# Mutating an antibody Fv against ribonuclease VapC22

The target was the bacterial ribonuclease VapC22: MKLLLDTHTLLWLVEGDAKLTERAADVVADSEAELFLSPASCWELGIKVGLGKIQLQEPLVDYLHDAVRLYELTVLPIGFAHVARVATLPHHHKDPFDRLLVAQALENGLTLLSGDKQLDAYGVARIW

The starting Fv, with its heavy chain (HC) and light chain (LC) each numbered sequentially: VH: EVQLVESGAEVKKPGSSVKVSCKASGDISSSLPVSWVRQAPGQGLEWMGGINPNSGTANYAQKFQGRVTITADESTSTAYMELSSLRSEDTAVYYCARGSAKFKSPLFFPRGFDVWGQGTTVTVSS VL: QSALTQPASVSGSLGQSVTISCTGSSSDRLFGKFVSWYQQHPGKAPNLMIYDDERTAGVSNRFSGSKSGNTASLTISGLQAEDEADYYCSSLSLKLHVVFGGGTKLTVL

Backbone model:
């Protein structure tokens, strides 16, 4: 199974947060699952750290490198195909980070690991 | 040098609760997570849960979910573990433990506990 | 579900080497990646000896950790009488729960 994490899912995995559902934990635990991280989620996290909305116990760069190493994440580059697909998405909501994640998931055949039910309107596969 | 000092031994009746304190002292960041580990007589080590003092987020082993409450008071550098609905099998030594700054990790919980309290003996008997 | 299996006991003669195994049985991707080892003498708190194959400061170089596949090993060379103790491995599971092995009693002959 090929899973694309959203920003909150990454944080909850690294922090051991109880908001991570049993189902989400089980699919991540499967060593055969391929876990993907978007630069869009990294950028969103950077904005929240810079605004003081999230406090990390180490510098952001180290946090991201250690998370990638710990969970064996594949960083999925944002390509022109992803950007083009964003432009054709229906306007179900306005969050540019979520819309880019949906575009990457649809273009690359990934399943979103996200608690946000609103993303279902895009027809993307989602687990939580 | 970091030291963890736990509260004294307790004798409890079945069905009651116990609250053990763990005070950190010395050259330590109070932001490091604190975990609680128990050991029944003649038995192995069992992780009960832990807390991140900065966020107040607690994480519990499944076995203790619903019976254990772990809290921290940053102002006194003290963590607490409360175990409710006590049974005779809860008779054990209860340790608090945390990682030093030397074992820094991106993870909320340290991967190794190199600082331990002296242990608190809790005896549950009728 | 996550579990760490250790032998109940091992023994060795003074000056020899022993190896204590710690085998994981879990599909959890974190399980067995970061294994730590603790020594515990009777009536004492555990003492961290090995943190992910690195010795804790002040721990004798007679103690070494290694891993291969889903099995971690603690090797104690040049056995001394004071090495007689209980030994525990630990690992993380998903959601950052800590799992201990069942423990191994080391007897020095």
């Amino acid at each position: 199974m090929k899973l694309l994490l959203d920003t909150h899912t990454l944080l909850w995995l690294v922090e051991g947060d109880a908001k991570l559902t049993e189902r989400a934990a089980d699919v991540v635990a499967d060593s055969e699952a391929e876990l993907f991280l978007s630069p869009a989620s990294c950028w969103e996290l950077g904005i929240k750290v810079g605004l003081g909305k999230i406090q990390l116990q180490e510098p952001l760069v180290d946090y991201l490198h250690d998370a990638v190493r710990l969970y064996e994440l594949t960083v999925l580059p944002i390509g022109f195909a992803h950007v083009a697909r964003v432009a054709t998405l229906p306007h179900h909501h306005k969050d540019p980070f979520d819309r880019l994640l949906v575009a990457q998931a649809l273009e690359n055949g990934l399943t979103l690991l996200s608690g946000d039910k609103q993303l279902d309107a895009y027809g993307v596969a989602r687990i939580w | 040098e970091v030291q963890l000092v736990e509260s004294g031994a307790e004798v409890k009746k079945p069905g009651s609760s116990v609250k053990v304190s763990c005070k950190a002292s010395g050259d330590i960041s109070s932001s490091l997570p604190v975990s609680w580990v128990r050991q029944a007589p003649g038995q192995g080590l069992e992780w009960m849960g832990g807390i991140n003092p900065n966020s107040g987020t607690a994480n519990y082993a499944q076995k203790f979910q619903g019976r254990v409450t772990i809290t921290a008071d940053e102002s006194t550098s003290t963590a607490y573990m409360e175990l409710s609905s006590l049974r005779s099998e809860d008779t054990a030594v209860y340790y608090c433990a945390r990682g030093s700054a030397k074992f820094k990790s991106p993870l909320f919980f340290p991967r190794g506990f190199d600082v331990w309290g002296q242990g608190t003996t809790v005896t549950v008997s009728s | 579900q996550s579990a760490l299996t250790q032998p109940a006991s091992v023994s060795g003669s003074l000056g020899q080497s022993v190896t204590i195994s710690c085998t994981g049985s879990s599909s959890d991707r974190l399980f067995g990646k970061f294994v730590s080892w603790y020594q515990q003498h009777p009536g004492k708190a555990p003492n961290l000896m090995i943190y992910d194959d690195e010795r804790t400061a002040g721990v004798s170089n007679r103690f070494s950790g290694s891993k291969s596949g889903n099995t971690a090993s603690l090797t104690i060379s040049g056995l001394q009488a004071e090495d007689e103790a209980d030994y525990y491995c630990s690992s993380l599971s998903l959601k950052l729960h800590v799992v201990f092995g069942g423990g191994t009693k080391l007897t020095v002959l």

All structures here were computational predictions, and each effect was calculated at the binding interface rather than measured.

## Step 1: HC S105D and HC F108Y

Both mutations fell in CDR-H3, adding a negative charge and a ring hydroxyl. The starting design had no reliable placement on the target, so the old residues had no assignable contacts. Predicted affinity stayed about the same, and the start remained the running best. In the variant, HC D105 grazed target D66, while HC Y108 rested against target E15 and Q57. Bringing aspartates together may have offset any benefit from the ring's packing.

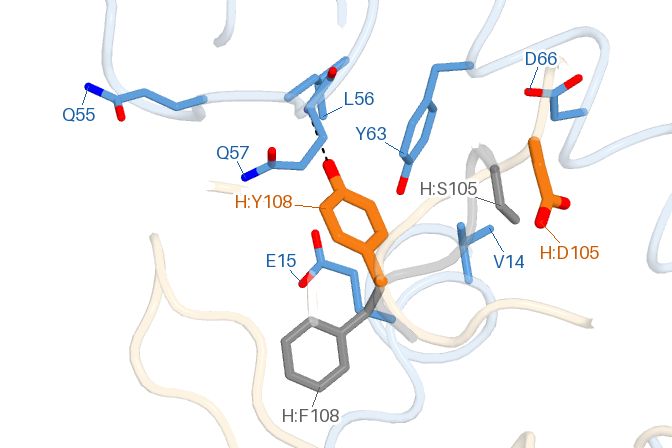
HC F108Y and HC S105D near target E15, Q57 and D66, with old side chains in gray, new ones in orange and target residues in blue. Throughout, dashed lines are the polar contacts of just the one model drawn; the description keeps to bonds found in a majority of the models.

## Step 2: HC F108R and LC F34W

A CDR-H3 phenylalanine became a charged arginine, and a CDR-L1 phenylalanine became a larger tryptophan. Neither original ring had known partners. Predicted affinity decreased, and the pair was dropped. The variant could not be placed reliably either, leaving no contacts to explain the loss.

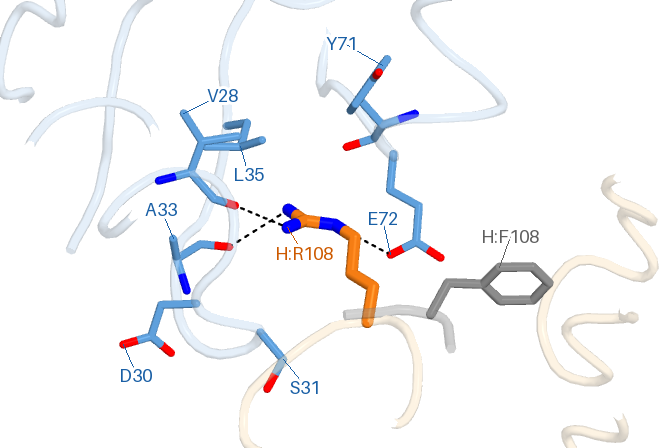
HC F108R near target D30, Y71 and E72, with the old binder laid onto the new pose.

## Step 3: LC S27I and LC L94W

This step added hydrophobic bulk to CDR-L1 and CDR-L3, at positions whose starting contacts were also undefined. The mutations were predicted to destabilize the complex and were not kept. The binding geometry stayed uncertain, so the cause did too.

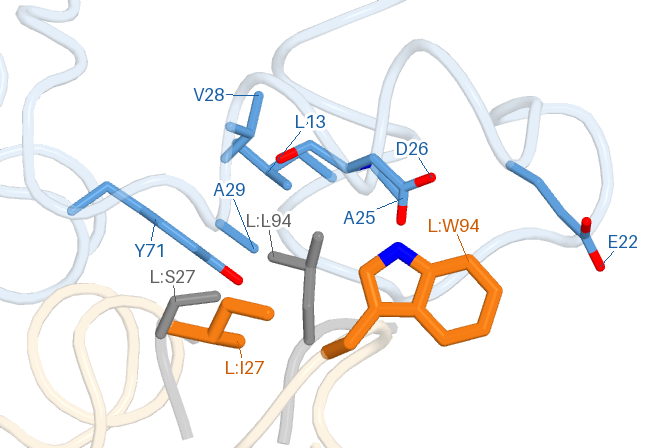
LC L94W and LC S27I beside target A25, V28, A29 and Y71.

## Step 4: HC S29F and HC F108L

CDR-H1 gained an aromatic ring while CDR-H3 lost one, again with no established contacts for the old residues. There was essentially no change in predicted affinity, and the starting design stayed the running best. The Fv still lacked a dependable orientation on the target.

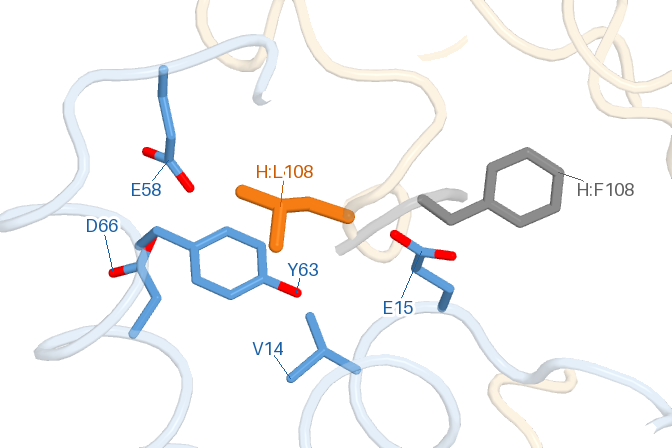
HC F108L with target V14, E15, Y63 and D66.

## Step 5: HC T57I and LC L94V

A CDR-H2 threonine became nonpolar isoleucine, and a CDR-L3 leucine was shortened to valine. Neither had a defined partner beforehand. Predicted affinity increased, making this variant the running best.

The Fv now had a credible placement, with HC I57 against target D17 and LC V94 against target V28 and A29. A compact valine plausibly suited that small hydrophobic patch on a helix better than leucine or the tryptophan of step 3. Neither mutation was tested alone, however, so the gain belonged to the pair.

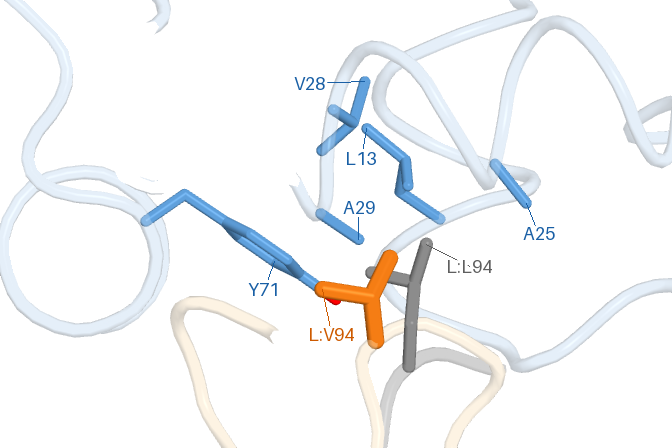
LC L94V next to target A25, V28 and A29.

## Step 6: HC N54T and HC L107H

In the running best, HC N54 in CDR-H2 lay against target Q57, while HC L107 in CDR-H3 made no consistent target contact. Replacing them lowered predicted affinity, so the step 5 design was retained. The variant no longer had a trustworthy placement. Threonine may have disturbed the packing at target Q57, or polar histidine may have altered CDR-H3, but no contacts were available to check either idea.

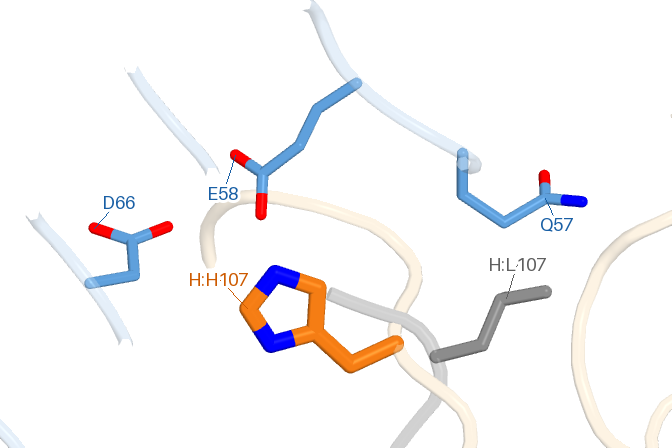
HC L107H near target Q57, E58 and D66, with the variant laid onto the earlier design's pose.

## Step 7: HC S31K and HC N54L

HC S31 in CDR-H1 only brushed target Q57, the residue that HC N54 leaned on. The new pair was predicted to stabilize the complex, and both mutations joined the running best.

HC K31 still only brushed target Q57, but HC L54 spread across target Q55, L56 and Q57. Nearby, HC N52 gained a hydrogen bond to target Q57. Broader nonpolar packing along this target loop was a reasonable explanation, although the lysine's charge could also have helped near an acidic surface.

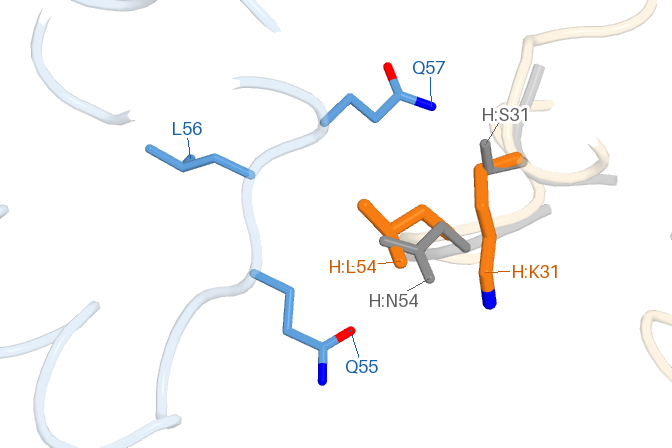
HC N54L and HC S31K alongside target Q55, L56 and Q57.

## Step 8: HC S105Y and LC D28N

HC S105 had marginal contact with target E58 and D66, as did LC D28, in CDR-L1, with target A29. Predicted affinity decreased, and the step 7 design stood.

HC Y105 settled against target R69, and LC N28 remained at the edge of target A29. Elsewhere, LC S27 gained a backbone hydrogen bond with target S31, and LC L96 met target V14. These additions did not explain the decline, a reminder that extra contacts need not improve a modelled interface.

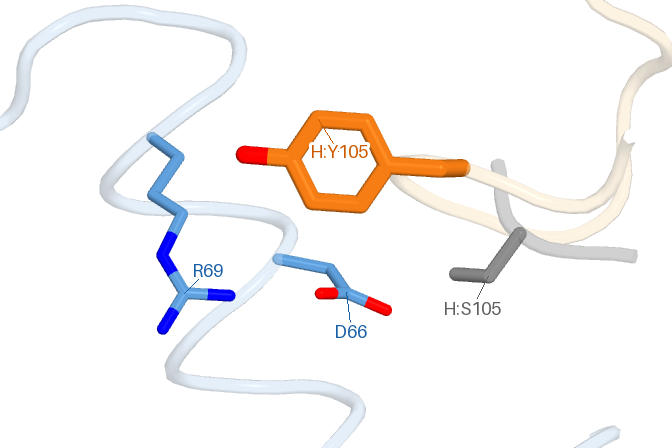
HC S105Y near target D66 and R69, with the old binder laid onto the new pose.

## Step 9: HC P33N and LC F34Y

HC P33 in CDR-H1 skimmed target Q57, and LC F34 sat against target L70. Predicted affinity increased greatly, and this variant became the running best.

LC Y34 kept the contact with target L70, while HC N33 had no lasting target partner. The larger changes were elsewhere. HC F108 formed a backbone-to-backbone hydrogen bond with target V14 and packed against target E15. HC N52 exchanged its earlier hydrogen bonds to target E15 and Q57 for one to the E15 backbone, and HC L54 let go of target Q57. Removing the rigid proline may have let the HC loops settle against the end of that target helix, though the tyrosine's share could not be separated.

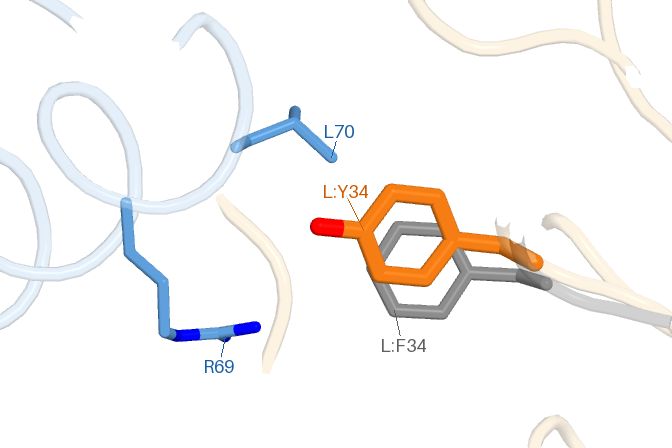
LC F34Y beside target R69 and L70.

## Step 10: HC L107I and LC K95M

HC L107 now nestled against target V14 and L70. LC K95, in CDR-L3, formed salt bridges with target E22 and D26 and lay across target A25. The mutations were predicted to destabilize the complex severely and were discarded.

HC I107 only grazed target V14. LC M95 contacted target G16, D17, L20 and A25, but a neutral side chain could not keep the salt bridges. HC F108 also lost its backbone bond and its packing. New contacts, including HC F109 against target L70, apparently could not make up for these losses.

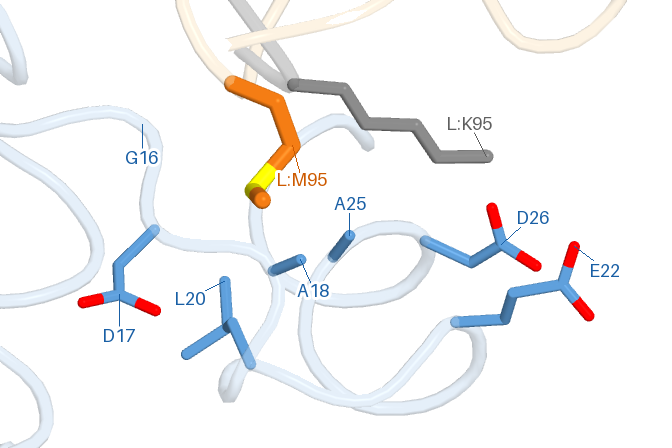
LC K95M among target G16, D17, L20, E22, A25 and D26.

## Step 11: HC N52H and HC K104Y

HC N52 was hydrogen bonded to the backbone of target E15, while HC K104 in CDR-H3 lightly touched target E58 and D62. A large decrease in predicted affinity followed, leaving the running best unchanged. No reliable binding geometry emerged. Histidine may have been unable to reproduce the asparagine's bond, and losing a positive charge near acidic residues may have added to the cost.

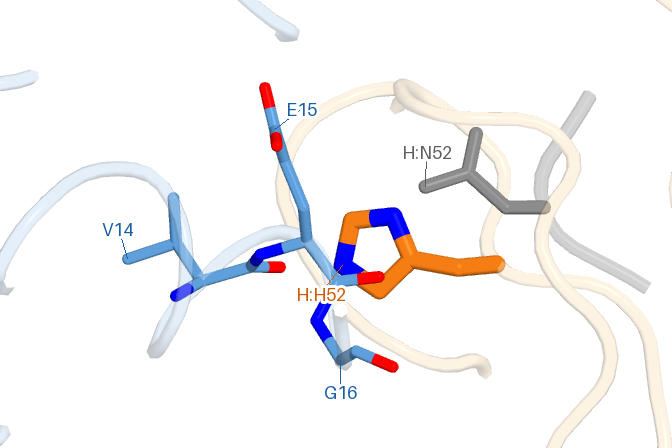
HC N52H near target V14, E15 and G16, with the variant laid onto the earlier design's pose.

## Step 12: HC K102N and HC L107I

Within CDR-H3, HC K102 had no persistent target contact, whereas HC L107 bridged target V14 and L70. Predicted affinity fell sharply, and neither mutation was kept.

HC N102 found no steady partner either, and HC I107 lay against target Q57 instead. Despite some gains elsewhere, the bonds to the backbone of target V14 and E15 disappeared, as did HC P106's contact with target Y63. Together with step 10, this suggested that isoleucine, which branches closer to the backbone, fitted the leucine's site poorly, although it was never tested alone.

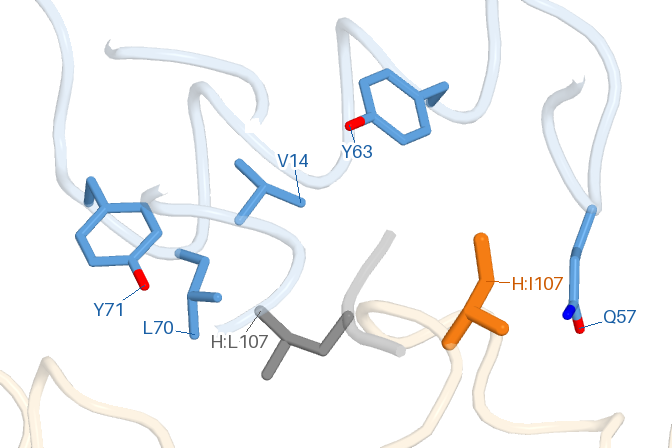
HC L107I with target V14, Q57, Y63 and L70.

## Step 13: HC N52I and LC K95M

Nonpolar side chains replaced HC N52, which bonded to the target E15 backbone, and LC K95, which paired with target E22 and D26. The complex was predicted to be far less stable, so the step 9 design stayed. The variant's placement was too uncertain to read contacts from, but neither replacement could supply the original polar interactions, a likely source of the loss.

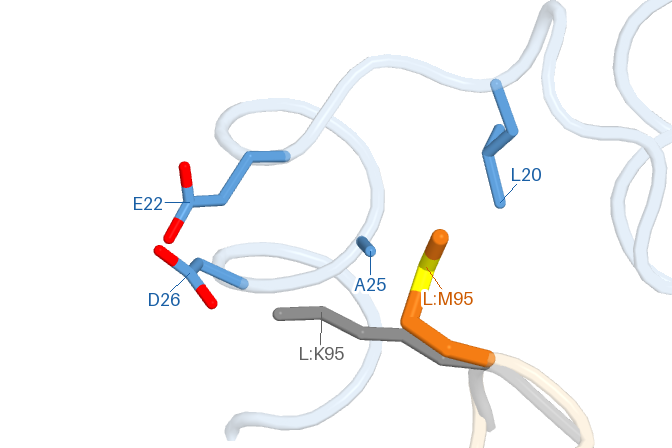
LC K95M near target L20, E22, A25 and D26.

## Step 14: HC F108L and LC H97R

HC F108 bonded to target V14 through its backbone and rested on target E15 and Q57. LC H97 in CDR-L3 had no regular target contact. Predicted affinity decreased greatly, and the pair was rejected.

The Fv again lost its defined placement. Leucine may have been too small to replace the ring, or arginine may have disturbed CDR-L3. HC F108L had been part of a neutral pair in step 4, perhaps because there was then no settled interface to lose.

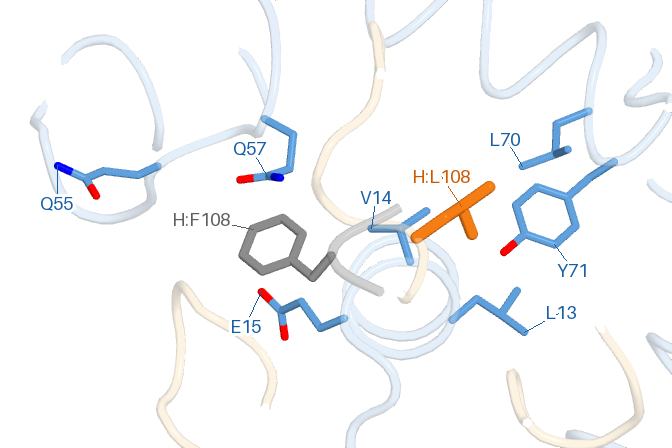
HC F108L near target V14, E15 and Q57, with the variant laid onto the earlier design's pose.

## The final design and what the predictions favored

The best design came from step 9. It carried HC S31K, P33N, N54L and T57I with LC F34Y and L94V, and had a confidently modelled interface and far higher predicted affinity than the start.

Its sequence was: VH: EVQLVESGAEVKKPGSSVKVSCKASGDISSKLNVSWVRQAPGQGLEWMGGINPLSGIANYAQKFQGRVTITADESTSTAYMELSSLRSEDTAVYYCARGSAKFKSPLFFPRGFDVWGQGTTVTVSS VL: QSALTQPASVSGSLGQSVTISCTGSSSDRLFGKYVSWYQQHPGKAPNLMIYDDERTAGVSNRFSGSKSGNTASLTISGLQAEDEADYYCSSLSVKLHVVFGGGTKLTVL

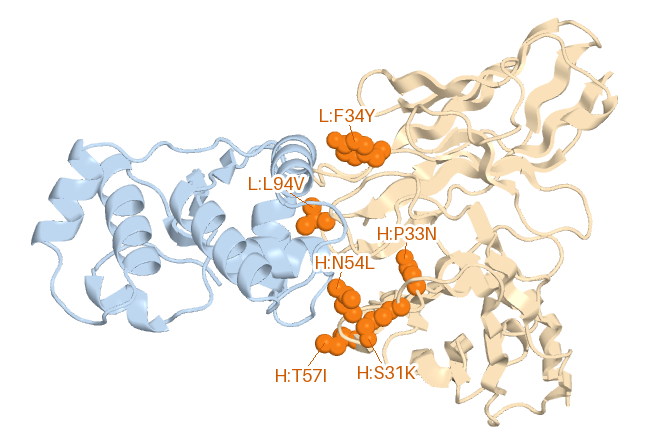
The final complex, with the target in pale blue, the binder in pale orange and side chains that differ from the start as orange spheres.

Around target V14, E15 and L70, the predictions favored leucine at HC 107, an aromatic ring at HC 108 and asparagine at HC 52, combining packing with hydrogen bonds to the target backbone. On the neighboring helix, they favored a positive charge at LC 95 for target E22 and D26, and a compact valine at LC 94 for target V28 and A29. Leucine at HC 54 covered target Q55, tyrosine at LC 34 met target L70, and asparagine in place of proline at HC 33 accompanied the largest gain.

CDR-L1 also carried contacts that no mutation probed. LC R29 and K33 formed salt bridges with target E72, LC R29 bonded to the target backbone around V28 to A33, and LC L30 lay against target L70 and Y71.

The predictions disfavored pairs that neutralized LC K95, replaced HC N52, put isoleucine or histidine at HC 107, or removed the HC F108 ring once it was seated. Because every mutation came with a partner, each of these single-position preferences remained an inference.